Q: A glutamate on one helix of the target, a DUF4145 domain-containing protein from the Telluria group, sits among arginines of the starting antibody Fv. How are edits to this antibody judged?

Target: MGGMRPDLLPDQQWKLMLGSFIHEFSRLEAHVFILCARSIGTDDTRKLTFGKRLDRIKASLKQQSPANSEGMLGLLREARGLAEFRNGLLHNTAFHGMGGSAPQMEEMEARLQQLELLLDALALA

Starting antibody: VH: EVQLVESGGGLVQPGGSLRLSCAASGFTISGYNIHWVRQAPGKGLEWVARIRVEFSLTRYADSVKGRFTISADTSKNTAYLQMNSLRAEDTAVYYCARNLVVRRVSTLGLGYWGQGTLVTVSS VL: DIQMTQSPSSLSASVGDRVTITCRASQDISMANINLLAWYQQKPGKAPKLLIYWASSLQSGVPSRFSGSGSGTDFTLTISSLQPEDFATYYCQQTYSLRWTFGQGTKVEIK

Here is the predicted structure of the unmutated complex.
Amino acid sequence: MGGMRPDLLPDQQWKLMLGSFIHEFSRLEAHVFILCARSIGTDDTRKLTFGKRLDRIKASLKQQSPANSEGMLGLLREARGLAEFRNGLLHNTAFHGMGGSAPQMEEMEARLQQLELLLDALALA
Amino acid sequence: EVQLVESGGGLVQPGGSLRLSCAASGFTISGYNIHWVRQAPGKGLEWVARIRVEFSLTRYADSVKGRFTISADTSKNTAYLQMNSLRAEDTAVYYCARNLVVRRVSTLGLGYWGQGTLVTVSS
Amino acid sequence: DIQMTQSPSSLSASVGDRVTITCRASQDISMANINLLAWYQQKPGKAPKLLIYWASSLQSGVPSRFSGSGSGTDFTLTISSLQPEDFATYYCQQTYSLRWTFGQGTKVEIK
């Protein structure tokens, strides 16, 4: 915590935001894993992609408590969108700072905000 | 105890400059967003600027963009607002504030506020 | 930017009255069905105090007579039984965008 943070170049800021997004996304993955494993067990959950884990949780919520599940279903939709963003991001990261198709800093910040909102909602729920 | 203390306000002529400081205690600013919010005499609150300290990522209201610069010095646990090309309409009490929870990008709002410092821009 | 419009600009009320203040956003400010709106109270000469976040979640230490409701673009702060310490100015604020904006404020005065 010692020094003044130096002014970051836009490329360095983008890479730091990327790292933060990936780190926070792994926390979301852990929550999704646990929810899915409650339904189908740990071993079967390991065999699924993140998207398929979301599908299983969605199906379980609709079966058990459709009236109480509206908020959680909204969170699952947002989580799927973030996973799609991550997948596109990993494909395009090599071109950032060179005028490629990587997301702009504003979009990175917005997606990190969305991700942190989901994590807060899961923690406070 | 979380505290924020603003300083650096005063009387300045139009076109002049001031630097405001926001000294933080009871928490480490690197994990938070620091905002400046101002209030002209008898008027409402106006959001001015924010820094996400970890990223050095800044945003400004259109009314101050190009004239004001927000920054932070984590070694002094202090945020700053450099105000240049000051105008009469910049006259206000300037508050610094912190987001409610430990989040790099928080959506909960401003949970902690300083007591403000008065900036008067007058000939 | 997202414009936040409060009404009324001011009101006069007596202790014990039910007070309702509205706030309208120029666009939907929800994400994941969470409404990203905060309410603040400000007394003269003092810094604002956060009352409510996410439109309806009461901040710790805030009396239960304060409540928030609404969704999408239209929001309401309610004080169920006005107390002497509640005479203040109230502000809404969106926390949805990367640049935050406040409403113009509503002054609650003693009748």

A: Every effect comes from comparing predicted interfaces, so structures and outcomes are computed, not measured. Numbering runs sequentially along each chain.

Q: What does proline in place of heavy-chain Val53, in CDR-H2, do?

A: Computed binding holds steady. A glancing contact with target Arg5 becomes a backbone hydrogen bond, without evident benefit. The starting design remains the current lead.

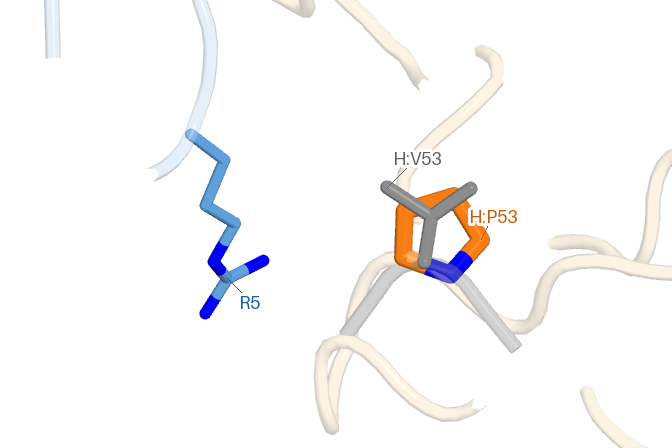
Proline in place of heavy-chain Val53 near Arg5, with the old side chain gray, the new orange and the target blue. Each close-up shows one of several predicted models, with close polar atoms joined by dashes; the description keeps to bonds found in a majority of the models.

Q: What about heavy-chain lysine in place of Glu54 and tyrosine for Phe55 in CDR-H2, with leucine for Val101 and threonine for Val105 in CDR-H3?

A: Computed binding goes up, and all four carry forward. Lys54 and Tyr55 gain hydrogen bonds to target Ser20, while the ring keeps its packing. Heavy-chain position 105 shifts from target Leu112 and Gln113 toward Leu117 and Asp120. Leu101, like the valine, has no lasting contact. No single edit can take the credit.

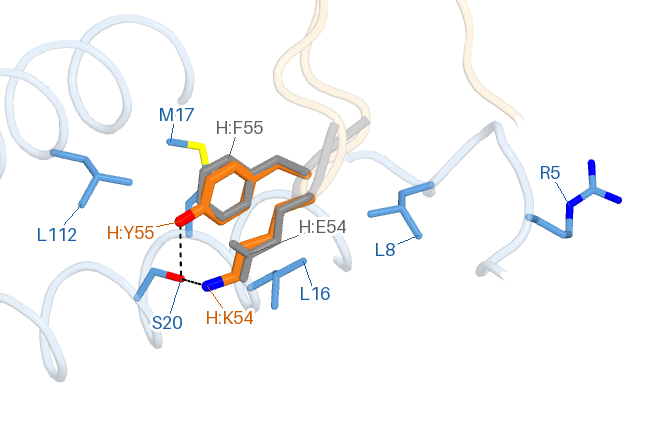
Heavy-chain edits to Tyr55 and Lys54, with target Arg5, Leu8, Leu16, Met17, Ser20 and Leu112.

Q: And arginine in place of light-chain Thr95, in CDR-L3?

A: It is predicted to diminish binding and is dropped. Either residue only grazes target Gln113, but CDR-H3 loses packing against target Glu116, Leu117 and Leu119, despite gains elsewhere. The bulkier arginine may disturb that neighboring loop.

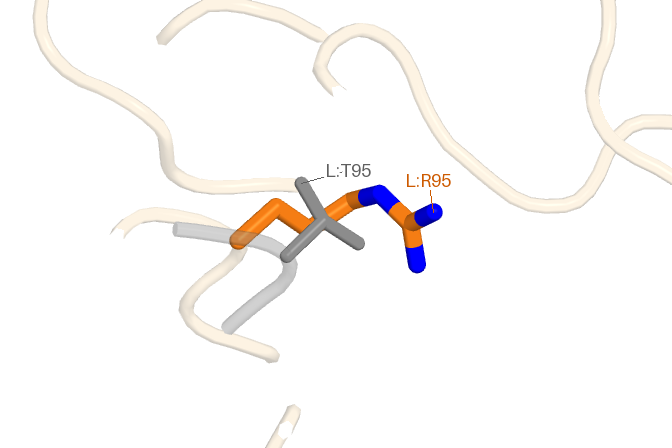
Arginine in place of light-chain Thr95.

Q: Suppose histidine goes in place of heavy-chain Thr105, with light-chain arginine for Ala32 and methionine for Ile34 in CDR-L1, and isoleucine for Trp54 in CDR-L2?

A: Computed binding falls sharply, so the current lead stays. All four original residues rest against target Leu117, and disrupting that cluster could be costly. The variant has no reliable pose to confirm this.

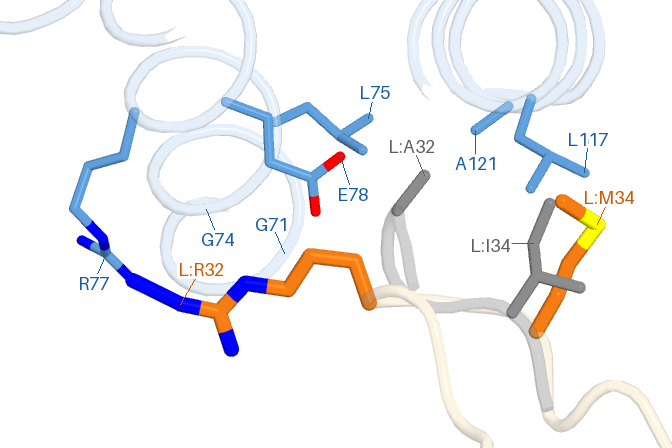
Light-chain edits to Arg32 and Met34, with target Gly71, Gly74, Leu75, Arg77, Glu78, Leu117 and Ala121.

Q: How about heavy-chain tyrosine in place of Arg52 and threonine for Tyr55, plus light-chain glutamate for Ile34 and phenylalanine for Leu98?

A: This round is predicted to diminish binding greatly and is discarded. It removes Arg52's salt bridge to target Glu116 and the ring covering target Leu16, Met17 and Leu112, while adding negative charge near an acidic helix. Any of these might matter, but the new contacts are too uncertain to read.

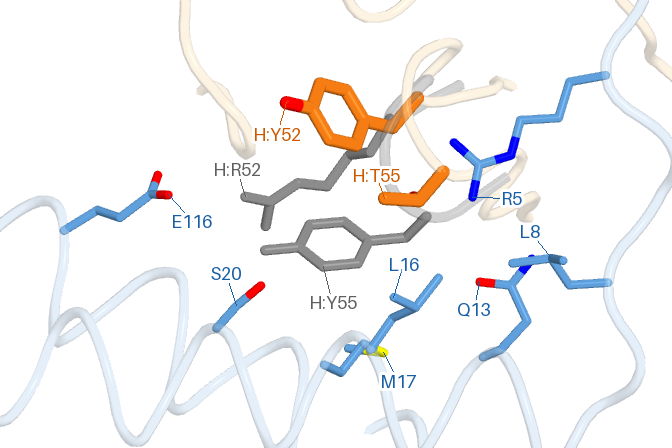
Heavy-chain edits to Thr55 and Tyr52, with target Arg5, Leu8, Gln13, Leu16, Met17, Ser20 and Glu116.

Q: What follows from glutamate in place of heavy-chain Asn99, in CDR-H3, and aspartate for light-chain Ser57, in CDR-L2?

A: The pair is predicted to boost binding and joins the current lead. Neither position touches the target consistently, before or after, so contacts do not explain the gain.

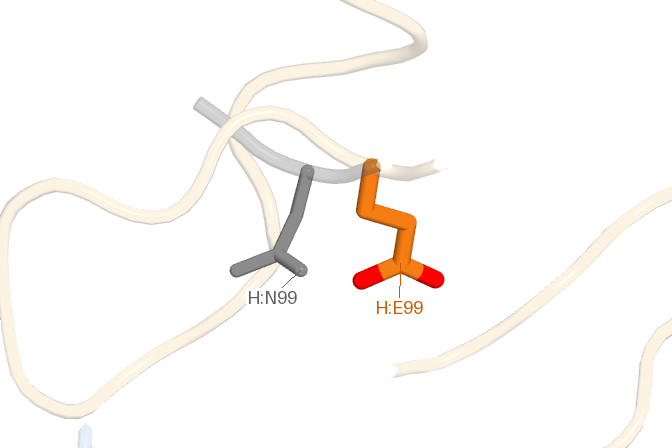
Glutamate in place of heavy-chain Asn99.

Q: And arginine in place of light-chain Ile34?

A: Computed binding rises, and the edit is kept. Isoleucine lies against target Leu117 and Ala121, whereas arginine forms a salt bridge with target Asp120. Pairing with that acid seems worth more than the hydrophobic contact, though heavy-chain contacts also shift.

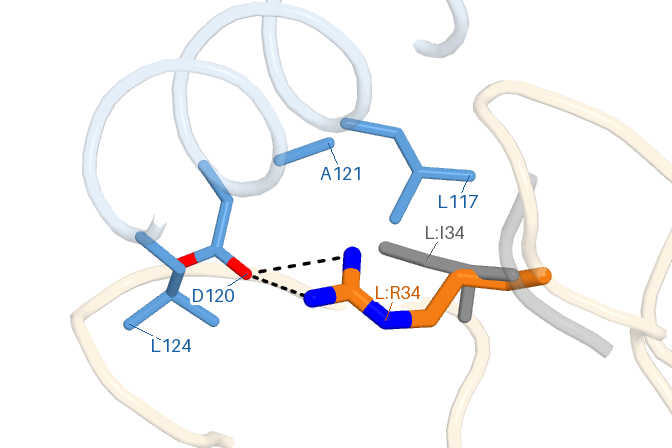
Arginine in place of light-chain Ile34, with target Leu117, Asp120, Ala121 and Leu124.

Q: Does methionine in place of light-chain Leu98, in CDR-L3, change anything?

A: Predicted binding is about the same, so leucine stays. Methionine keeps the contact with target Glu109 but loses Glu106 and Ala110, suggesting some tolerance here.

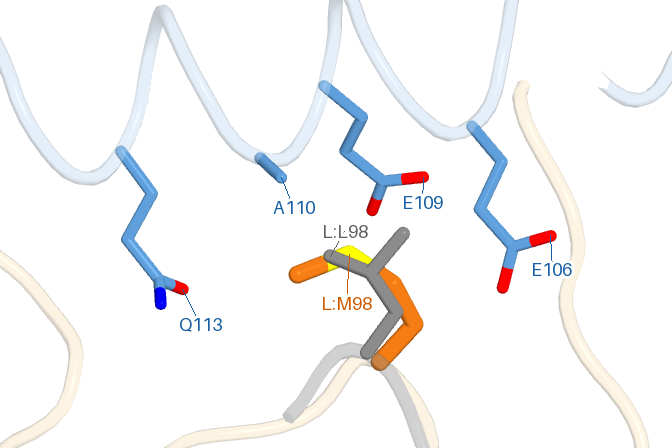
Methionine in place of light-chain Leu98, with target Glu106, Glu109, Ala110 and Gln113.

Q: What if that methionine accompanies glutamate in place of heavy-chain Leu57, and light-chain aspartate for Asn33 and leucine for Arg34?

A: Computed binding drops steeply, and none is kept. No dependable pose emerges. Plausibly, losing the salt bridge to target Asp120 hurts, as might putting an acid where heavy-chain Leu57 meets target Met17 and Glu109.

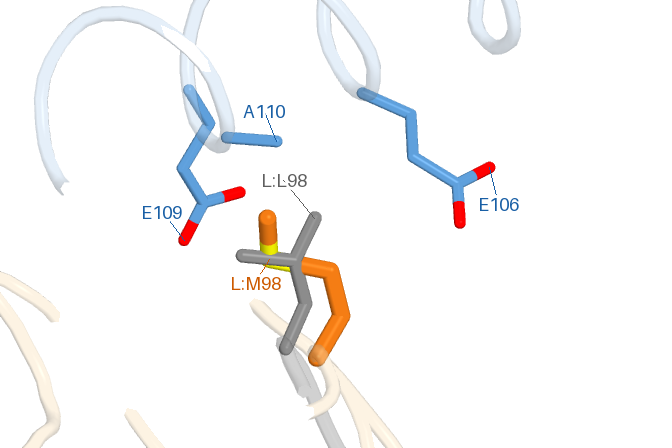
The light-chain Met98 edit, overlaid on the earlier pose, with target Glu106, Glu109 and Ala110.

Q: What does phenylalanine in place of heavy-chain Tyr55 do?

A: It leaves computed binding level, and tyrosine remains. The hydrogen bond to target Ser20 disappears while the hydrophobic packing survives, so the ring probably matters more than its hydroxyl.

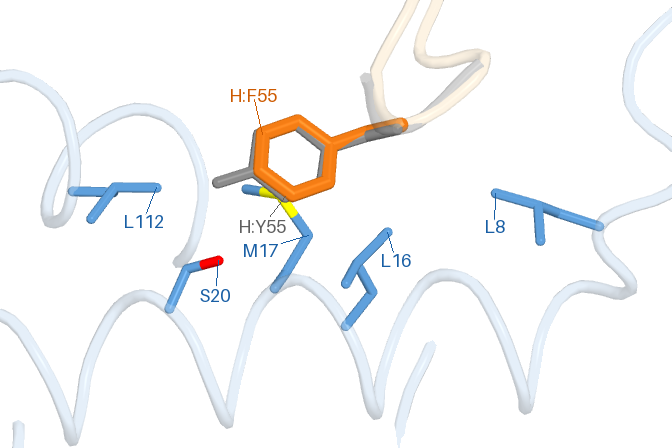
Phenylalanine in place of heavy-chain Tyr55, with target Leu8, Leu16, Met17, Ser20 and Leu112.

Q: And alanine in place of light-chain Asn33, in CDR-L1?

A: Predicted binding hardly moves, so the current lead stands. Alanine still touches target Leu75 but gives up asparagine's hydrogen bond to the backbone of target Gly71, which appears dispensable.

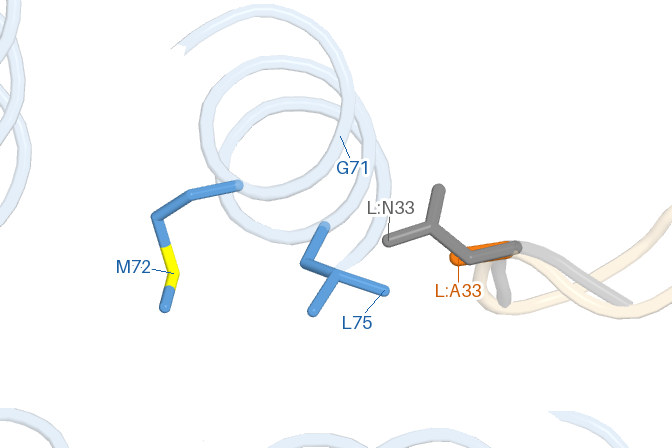
Alanine in place of light-chain Asn33, with target Gly71, Met72 and Leu75.

Q: How about heavy-chain phenylalanine in place of Tyr55 together with valine for Thr105?

A: Computed binding is essentially unchanged, and neither is adopted. Hydrogen bonds to target Ser20 and Asp120 go, but both side chains retain their packing. Shape seems to count for more than either hydroxyl.

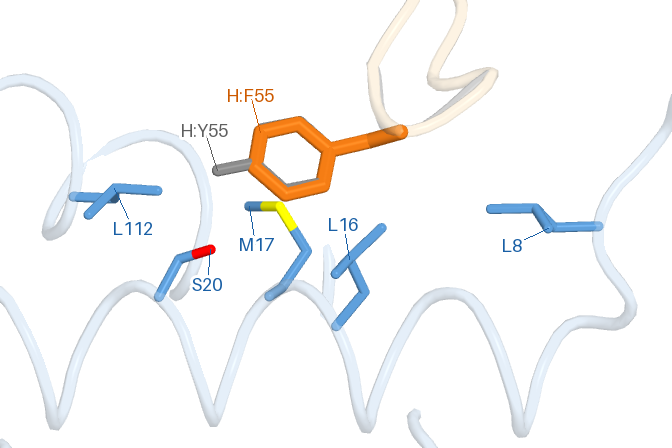
The heavy-chain Phe55 edit, with target Leu8, Leu16, Met17, Ser20 and Leu112.

Q: What happens with heavy-chain tyrosine in place of Arg52, in CDR-H2, and histidine for Arg103, in CDR-H3?

A: Computed binding goes far down, so both arginines stay. Tyrosine loses the salt bridge to target Glu109 and the hydrogen bond to Gln113. Histidine touches target Asp120 without the former salt bridge. Lost charge pairing is a likely cause, though the two edits cannot be separated.

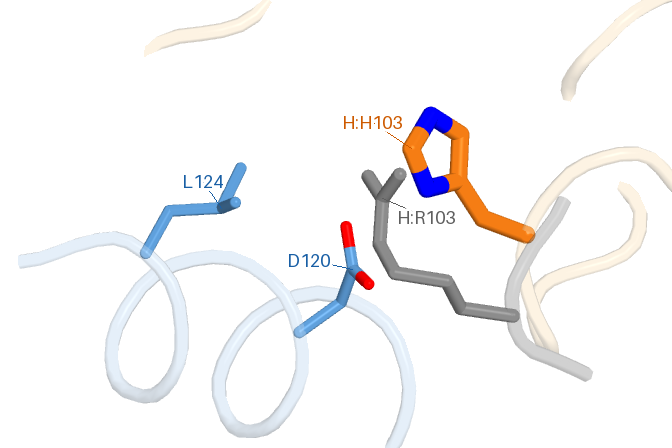
Histidine in place of heavy-chain Arg103, with target Asp120 and Leu124.

Q: And heavy-chain arginine in place of Lys54 and proline for Arg103, with light-chain tryptophan for Met31 and lysine for Arg34?

A: A large loss of binding is predicted, and the set is dropped. Arg54 keeps the backbone bond to target Arg5, and Trp31 adds contact with target Glu78. However, Pro103 and Lys34 both let go of target Asp120. Heavy-chain Arg104 picks up that acid, apparently without compensating, and proline may also reshape the loop.

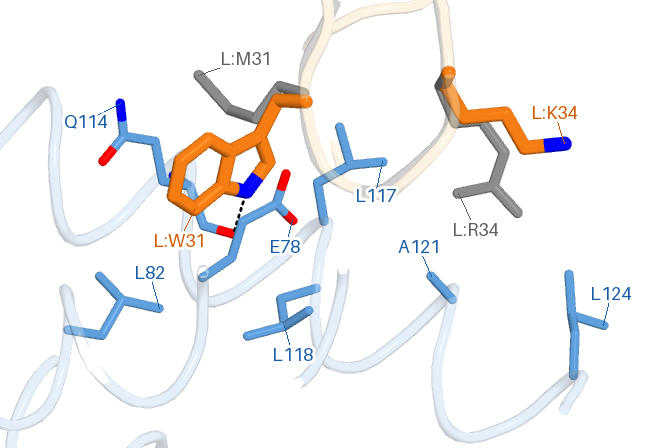
Light-chain edits to Trp31 and Lys34, with target Glu78, Leu82, Gln114, Leu117, Leu118, Ala121 and Leu124.

Q: Which design comes out best overall?

A: The one from round seven, with a confidently modelled interface and computed binding far above the start. It carries heavy-chain Lys54, Tyr55, Glu99, Leu101 and Thr105, plus light-chain Arg34 and Asp57.

Final antibody: VH: EVQLVESGGGLVQPGGSLRLSCAASGFTISGYNIHWVRQAPGKGLEWVARIRVKYSLTRYADSVKGRFTISADTSKNTAYLQMNSLRAEDTAVYYCARELLVRRTSTLGLGYWGQGTLVTVSS VL: DIQMTQSPSSLSASVGDRVTITCRASQDISMANRNLLAWYQQKPGKAPKLLIYWASDLQSGVPSRFSGSGSGTDFTLTISSLQPEDFATYYCQQTYSLRWTFGQGTKVEIK

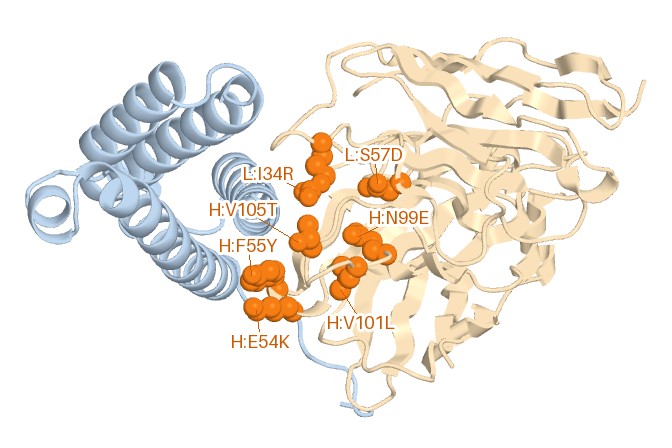
The whole final complex, with the target pale blue, the antibody pale orange and side chains that differ from the start as orange spheres.

Q: What does this target want from a binder?

A: The predictions favor arginines facing its acids: heavy-chain Arg50, Arg52 and Arg59 at target Glu109, and heavy-chain Arg103 and light-chain Arg34 at target Asp120. Of these, only Arg34 is tested alone. They also favor an aromatic ring at heavy-chain position 55, over target Leu16, Met17 and Leu112, and nonpolar light-chain Met31, Ala32, Leu36 and Trp54 around target Leu117. Heavy-chain position 105 accepts threonine or valine, and heavy-chain Glu99 with light-chain Asp57 helps for unclear reasons.

They disfavor arginine at light-chain position 95, and combinations that strip out the salt-bridging arginines or remodel the packing around target Leu117 all at once.